A binder for an exposed β-sheet must pair with a surface on which greasy, polar and charged side chains lie side by side. This site, on a PEP-CTERM sorting domain-containing protein from an unclassified Methylophilus, posed that problem to a 74-residue minibinder. All structures were generated by a model, and the effects on binding were predicted from them, not measured.

Target sequence: MFMHWLKKLSIVTAAMIAFTGYAQATNVTLSYGTTDLLGVVNRDAGVIGGFTFNDVFDLDLQVPASLSYFITEMPDAAYNIVDSTFTYGLYDVDNNLLTTPSILTPGAYQLRVSGTADGFSGGQYFLSFNVTTPVPEPDLGLLMLVGLTMMGLVSLRKSHSA

Starting binder: SKLELEATLYKKDDGITFLLKLKIGDKTKEIEFNINDYAEPDDDLNSFEDNFKVKKKMFKKIFKEAQKFKEENQ

The two are predicted to dock like this:
């Protein structure tokens, strides 16, 4: 049962929150699997033309992980984000920009999403996180790692003898 | 009232189903989506890249349904 559960990295979808046209914090708990978020940035009454947004997703990572994400705007007749302004990044508590994927310890992180929305109703986007174990690459990567280990052992003996 | 979306993933015998709940105040709507209906034959849903691509297609329809629900209830 336990091994069955681990082999089924289930898609876990969490749909969250209509946004306004300025910064809004959203708390997201991350564990193994995927977590999906639907971002909507609504135009406030009286706002004319393009308006900026700054969305913050406060991530609570529950497990040691390789964390990756994809994000894409989702334009339609009423919603649009100006492509050249759509920016995003994953950050740690020290405000360092992290790569995707990143090998992370459990703790607090942020995904920041910014842009200019110019749709009649605003803008919208789709964001997905993938949380996996912080293990080496698949079987081919493991074979390469075994080869490097053998070379490392040879080098270690030479250094020790010197 | 804000539009709220909640999607629940569950596994049926042969596939993965999303149950989408849409809510504005007291008004609700539920829609089921099968992720496999949005996959091409060679897509691998265990690959994060393919998983994201297939979900993007499905969520495009979800956003359309959410917009329709919003217009009908505001």
């Amino acid at each position: 049962m336990f091994m069955h559960w681990l082999k089924k990295l289930s898609i876990v979808t969490a749909a969250m929150i209509a946004f306004t046209g300025y910064a809004q914090a959203t708390n997201v708990t991350l564990s193994y699997g995927t977590t999906d978020l639907l971002g909507v940035v609504n135009r406030d009454a009286g706002v004319i033309g393009g308006f900026t947004f700054n969305d913050v997703f406060d991530l609570d990572l529950q497990v040691p992980a390789s964390l990756s994400y994809f994000i894409t705007e989702m334009p339609d007749a009423a919603y649009n984000i100006v492509d050249s302004t759509f920016t995003y990044g994953l950050y740690d508590v020290d405000n360092n920009l992290l790569t995707t994927p990143s090998i992370l310890t459990p703790g607090a992180y942020q995904l920041r999403v910014s842009g200019t929305a110019d749709g009649f109703s605003g803008g919208q986007y789709f964001l997905s996180f993938n949380v996996t174990t912080p293990v080496p690459e698949p079987d081919l990567g493991l074979l390469m790692l075994v080869g490097l280990t053998m070379m490392g052992l040879v080098s270690l003996r030479k250094s020790h003898s010197a | 009232s804000k539009l709220e979306l909640e999607a629940t993933l569950y596994k049926k015998d042969d596939g993965i189903t999303f149950l989408l709940k849409l809510k504005i105040g007291d008004k609700t709507k539920e829609i089921e989506f099968n992720i496999n209906d949005y996959a091409e034959p060679d897509d691998d849903l265990n690959s994060f890249e393919d998983n994201f691509k297939v979900k993007k297609k499905m969520f495009k329809k979800i956003f359309k349904e959410a917009q329709k629900f919003k217009e009908e209830n505001q």

The binder began with its helix across target strands bearing the aromatic F70 and F126, the polar T34 and S128, and the acidic D36. Each mutant was made from and compared with the working design, meaning the best so far.

The first mutant combined L to K at position 9 with F to I at position 52, and predicted binding was severely impaired. L9, in the binder's first strand, had touched target I11, while the helical F52 had covered target F70, I71, T72, F126 and S128. The mutant could not be placed reliably on the target. Both substitutions removed nonpolar surface, so neither could be blamed alone.

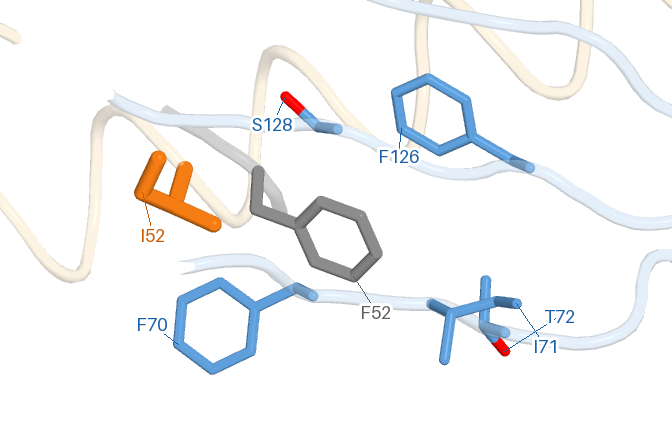
F to I at position 52, overlaid on the earlier pose, with the old side chain gray, the new one orange and target residues including F70 and F126 blue. In every panel, a dashed line is a polar contact in that particular model; the text goes by what most predictions agree on, which may be fewer bonds.

On its own, F to V at position 52 made for a far worse predicted binder, with no dependable binding geometry. Valine is hydrophobic but short, and it suits helices poorly. It probably could not span the surface between target F70 and F126 as the ring had.

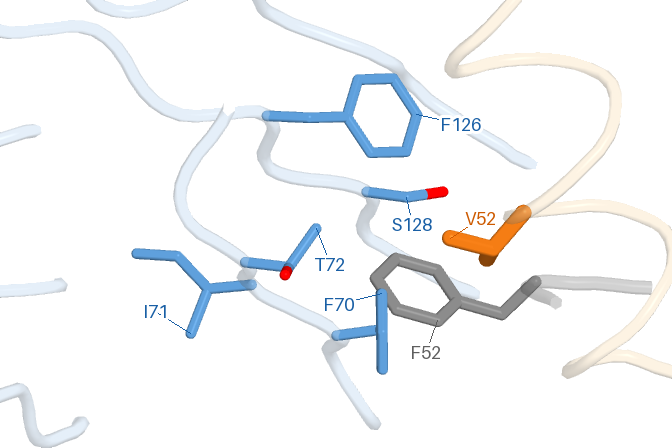
F to V at position 52, beside target F70, T72 and F126.

With Y to F at position 38, the modelled interaction was essentially undisturbed. The binder shifted, but neither ring at this loop position made lasting contact with the target, which suggested that the hydroxyl contributed little. The starting sequence remained the working design.

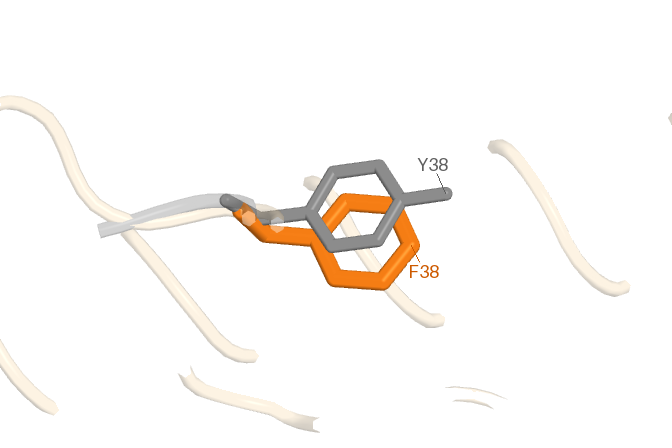
Y to F at position 38, with the old binder overlaid on the new pose and no target residue near enough to draw.

The mutant with F to I at position 48 was predicted to bind far more weakly than the working design. From the helix, F48 had lain against target T34, S68, Y69, F70, S128, F129 and N130. Isoleucine gave no credible complex, perhaps because a compact, branched group cannot cover neighbouring strands as a flat ring does.

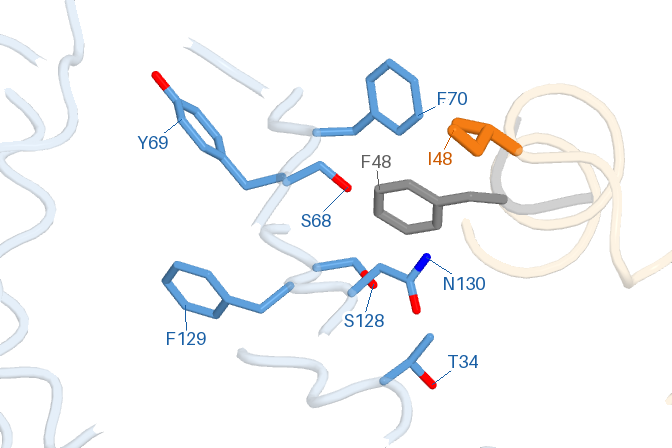
F to I at position 48, overlaid on the earlier pose near target Y69, F70 and F129.

Pairing L to F at position 9 with F to M at position 48 was computed to be strongly unfavorable. No clear placement remained in which to look for the contact of L9 with target I11, or of F48 around target F70. Flexible methionine may have been a poor substitute for a rigid ring, although added bulk in the strand could also have contributed.

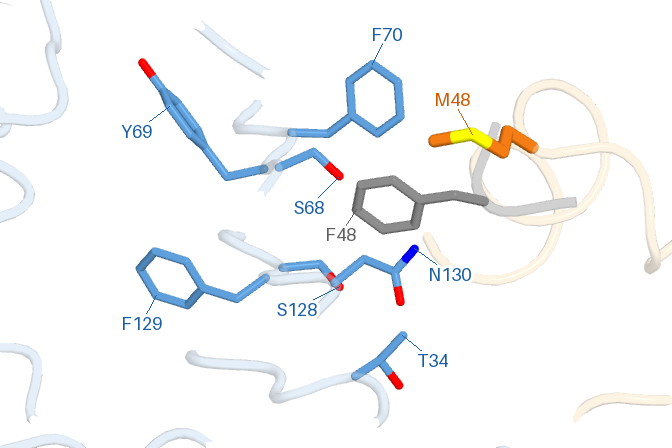
F to M at position 48, overlaid on the earlier pose near target S68, F70 and N130.

According to the prediction, K to L at position 55 made the binder much worse at holding the target. This helical lysine had formed a hydrogen bond to target T34 and a salt bridge with D36 while resting against F126. Leucine offers hydrocarbon but neither polar interaction, a likely reason why the mutant found no well-defined position.

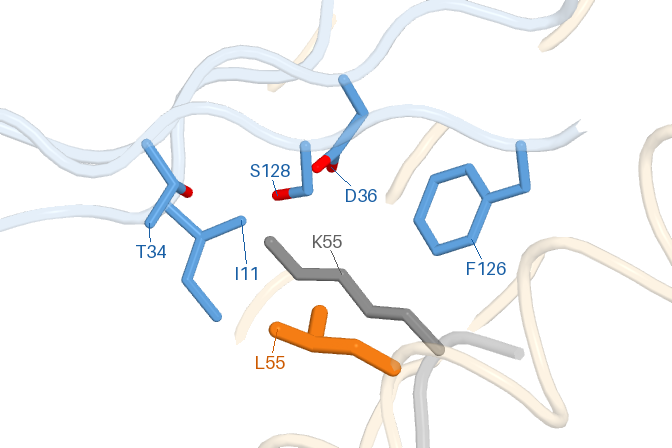
K to L at position 55, overlaid on the earlier pose near target T34, D36 and F126.

Under F to S at position 48 together with K to I at position 55, computed binding was greatly impaired. The helix lost both the ring beside target F70 and the charge facing target D36, and its placement became uncertain. Either loss might have sufficed.

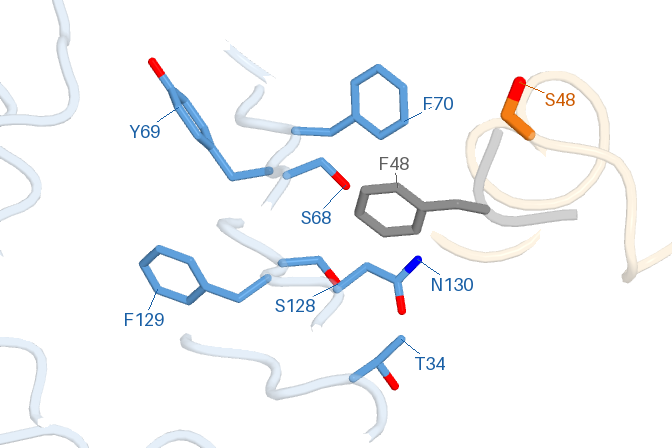
F to S at position 48, overlaid on the earlier pose near target Y69, F70 and S128.

F to Y at position 18 made for a better predicted binder and entered the working design. In the second strand, phenylalanine had grazed target T13, whereas tyrosine grazed target D36. The binder shifted, and its F63 lost contact with target M74. A hydroxyl is a plausible partner for a carboxylate, though so light a contact explained the gain only tentatively.

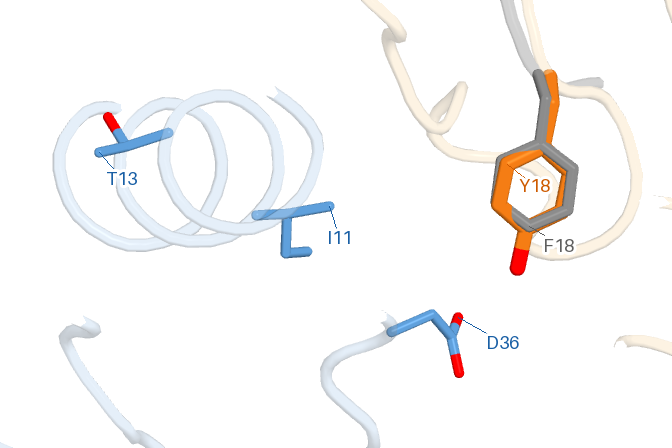
F to Y at position 18, with target I11, T13 and D36.

K to L at position 56 left the predicted interaction about as strong as before and was not kept. The helical lysine had leaned on target T72 and M74; leucine retained both and reached F126 in a shifted pose. Here the hydrocarbon portion of lysine seemed to matter more than its charge.

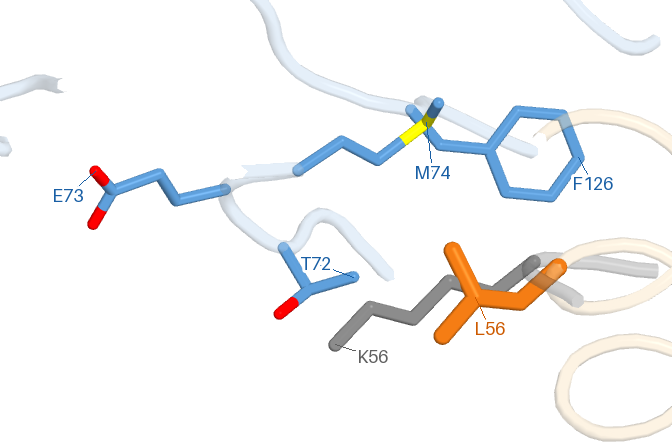
K to L at position 56, with target T72, M74 and F126.

A mutant carrying F to S at position 48, F to L at position 52 and K to H at position 55 was expected to bind far more weakly. It gave up both rings around target F70 and offered target D36 a shorter, mostly neutral partner. No reliable complex emerged, and the damage could not be apportioned.

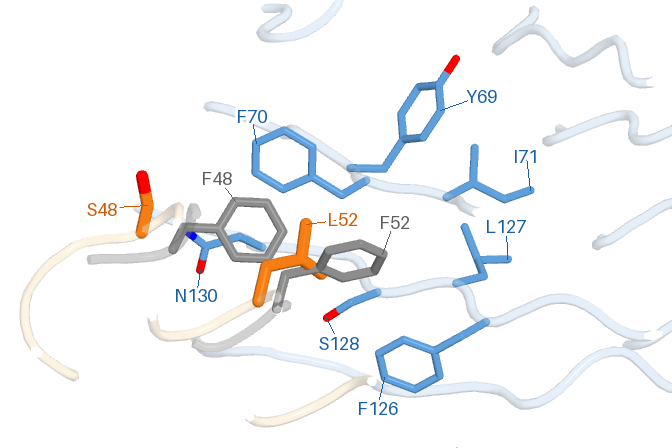
F to S at position 48 and F to L at position 52, overlaid on the earlier pose near target F70, F126 and S128.

For F to L at position 48 alone, the computed verdict was strongly unfavorable. Leucine suits a helix well, yet no trustworthy arrangement replaced the packing around target Y69, F70 and F129. This suggested that the patch required the size and flatness of phenylalanine as well as its hydrophobicity.

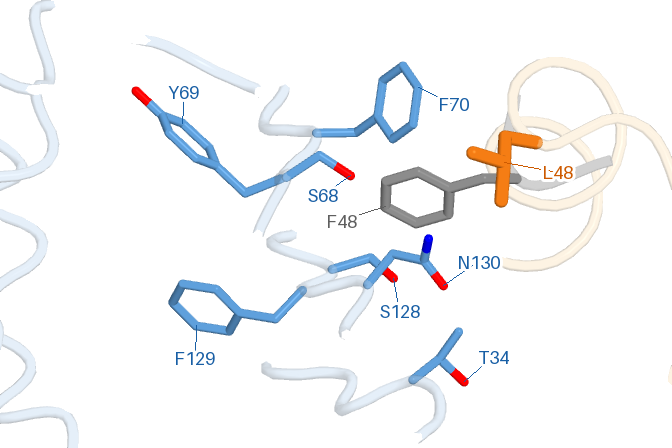
F to L at position 48, with target Y69, F70 and F129.

With K in place of F at position 48, the binder was predicted to be far worse at holding the target. Its position on the sheet was again unresolved. Lysine brought a flexible chain and a charge to the uncharged patch that the ring had covered, where shedding water would probably be costly.

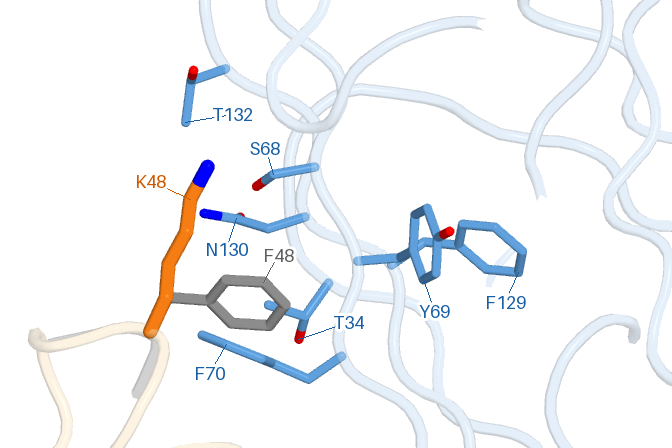
F to K at position 48, overlaid on the earlier pose near target F70, N130 and T132.

Under K to Q at position 12, N to Q at position 51 and E to A at position 71, predicted binding improved, and all were carried forward. Loop position 12 and helix position 71 had no persistent target contact before or after, and position 51 only brushed target T34 in both forms. The contacts did not explain the gain, although glutamine and alanine are both comfortable in helices.

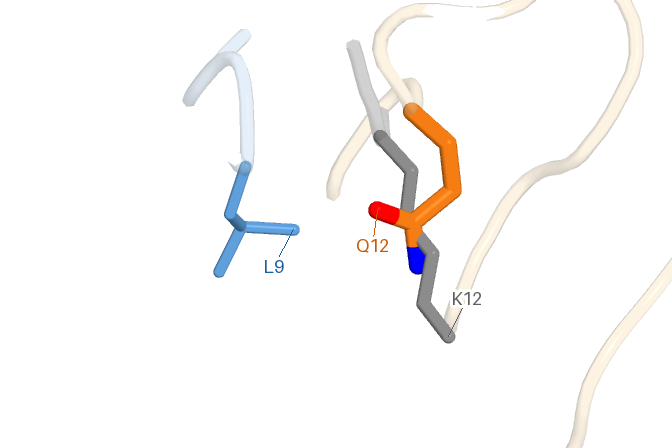
K to Q at position 12, with target L9.

T to E at position 8 with D to N at position 13 made for a better binder in the model, and both joined the working design. The pose shifted, and E8 in the first strand lightly met target W5, where threonine had lacked a regular partner. Loop position 13 stayed out of steady contact. Neither substitution could be credited separately.

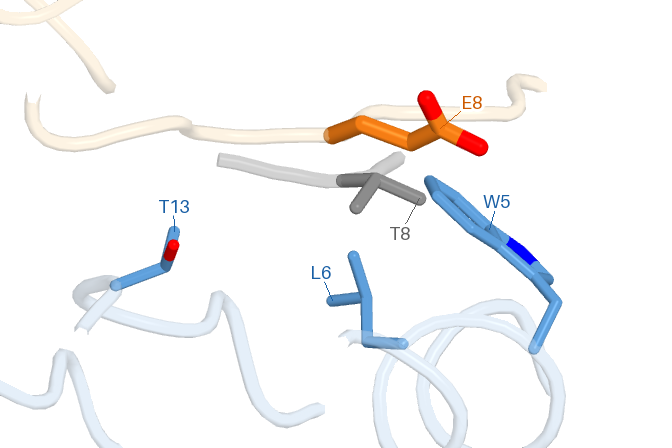
T to E at position 8, with target W5, L6 and T13.

Through E to M at position 8, the modelled interaction was badly undermined. The faint contact with target W5 vanished, and as the binder moved, its F52 lost target L127 and its K56 lost target F126. The cost may therefore have arisen at the helix, away from the substitution itself.

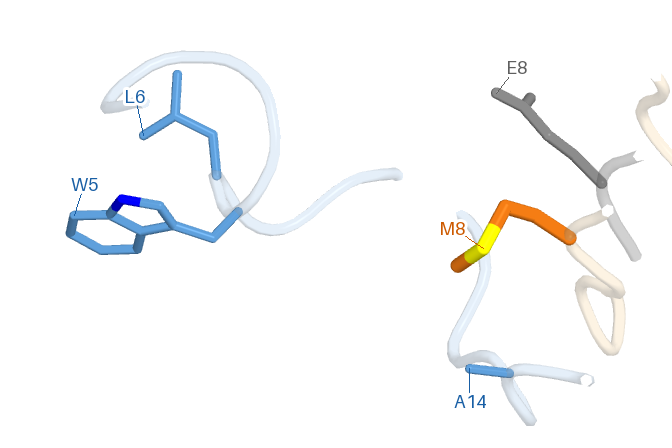
E to M at position 8, with target W5, L6 and A14.

The mutant with F to S at position 63 was predicted to bind far more tightly and became the working design. The helical phenylalanine had rested against target L38, V40, Y79 and Q124; serine instead formed a hydrogen bond to Q124. The binder resettled, its F59 reaching target M74 and its Q67 gaining a hydrogen bond to target D76 and packing against Y79. The bulky ring had perhaps kept its neighbours from seating well.

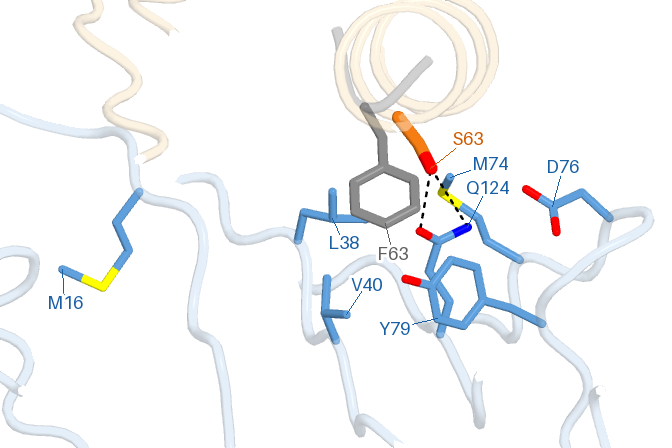
F to S at position 63, with target residues including L38, Y79 and Q124.

A to Q at position 7 together with Q to W at position 51 was judged unfavorable in the prediction. A7, in the first strand, had packed against target F19, and Q51 had skimmed target T34. Neither larger replacement held a steady contact. Loss of the small nonpolar contact was a plausible cause, but the tryptophan could not be excluded.

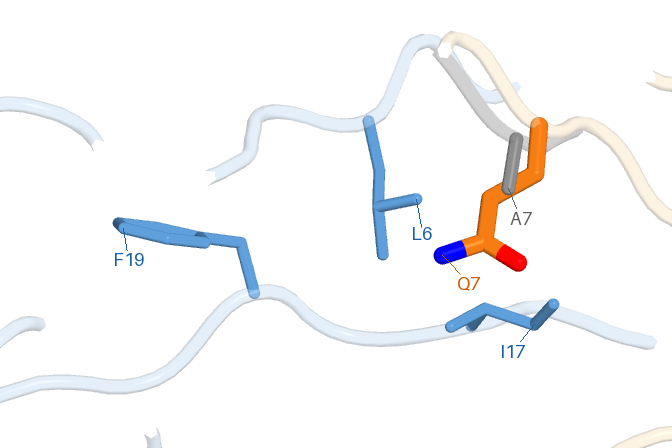
A to Q at position 7, with target L6, I17 and F19.

With Y to F at position 18, F to M at position 52 and K to H at position 55, expected binding was severely impaired. In the working design, Y18 by now formed a hydrogen bond to target D36, the salt-bridge partner of binder K55. The mutant surrendered that hydroxyl, the lysine and the ring over target F70 and F126, and could not be positioned with confidence. The share of each loss remained unknown.

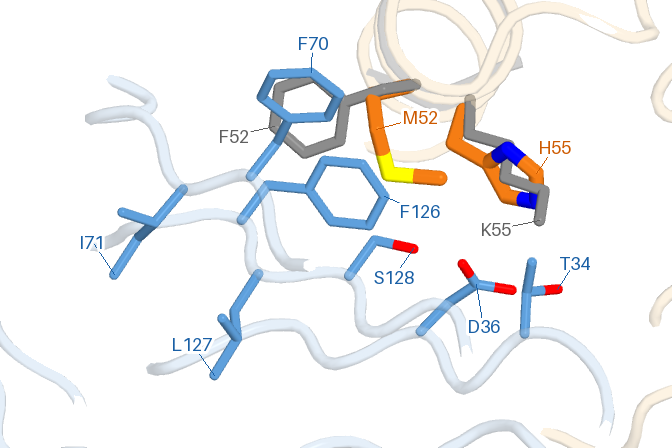
F to M at position 52 and K to H at position 55, overlaid on the earlier pose near target D36, F70 and F126.

According to the prediction, E to Q at position 8 made the binder no better or worse at holding the target, and glutamate was retained. Neither residue engaged the target consistently, although binder L9 gained a contact with target M16. The negative charge thus appeared dispensable, and the earlier result with methionine may have reflected a loss of polarity.

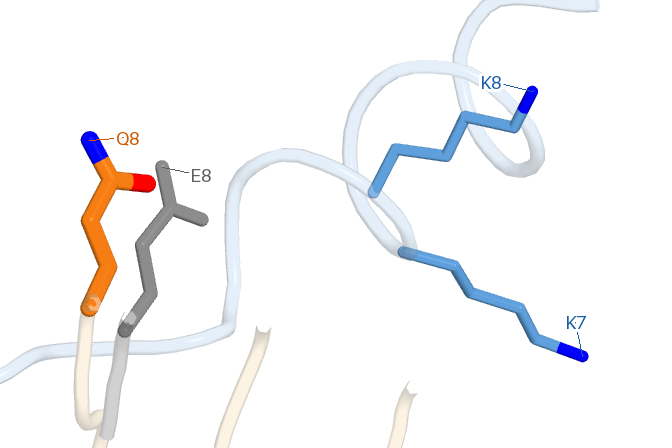
E to Q at position 8, with target K7 and K8.

The best design overall was the one obtained with F to S at position 63, which also carried E8, Q12, N13, Y18, Q51 and A71. It was predicted to bind far better than the start, through a confidently modelled interface.

Final binder: SKLELEAELYKQNDGITYLLKLKIGDKTKEIEFNINDYAEPDDDLNSFEDQFKVKKKMFKKISKEAQKFKAENQ

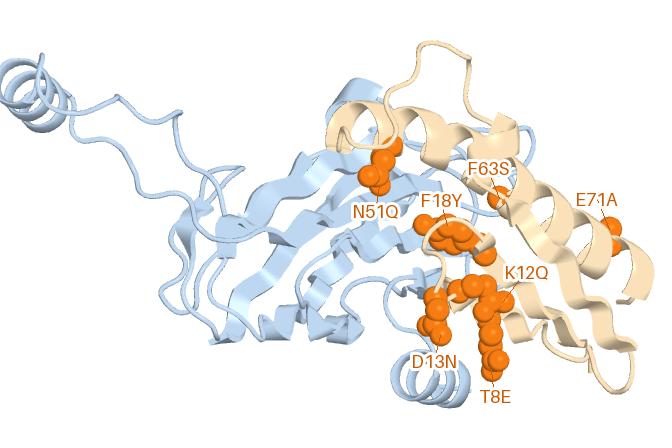
The whole final complex, with the target pale blue, the binder pale orange and side chains that differ from the start as orange spheres.

Taken together, the predictions favored a helix with phenylalanines at positions 48 and 52, spread over the target strands around F70, F126 and S128. Beside them they favored lysine at 55, engaging target T34 and D36, and tyrosine at 18, also bonded to D36. Binder K11 joined this polar cluster, while F59 covered target L38, M74 and F126, though neither was varied. Position 63 did better with a small hydrogen-bonding residue facing target Q124, and position 56 accepted either lysine or leucine. In the first strand, the preferred design kept nonpolar A7 and L9 against the target, with glutamate or glutamine acceptable at 8. The predictions argued against the non-aromatic replacements tried at 48 and 52, an uncharged residue at 55, methionine at 8 and a bulky ring at 63.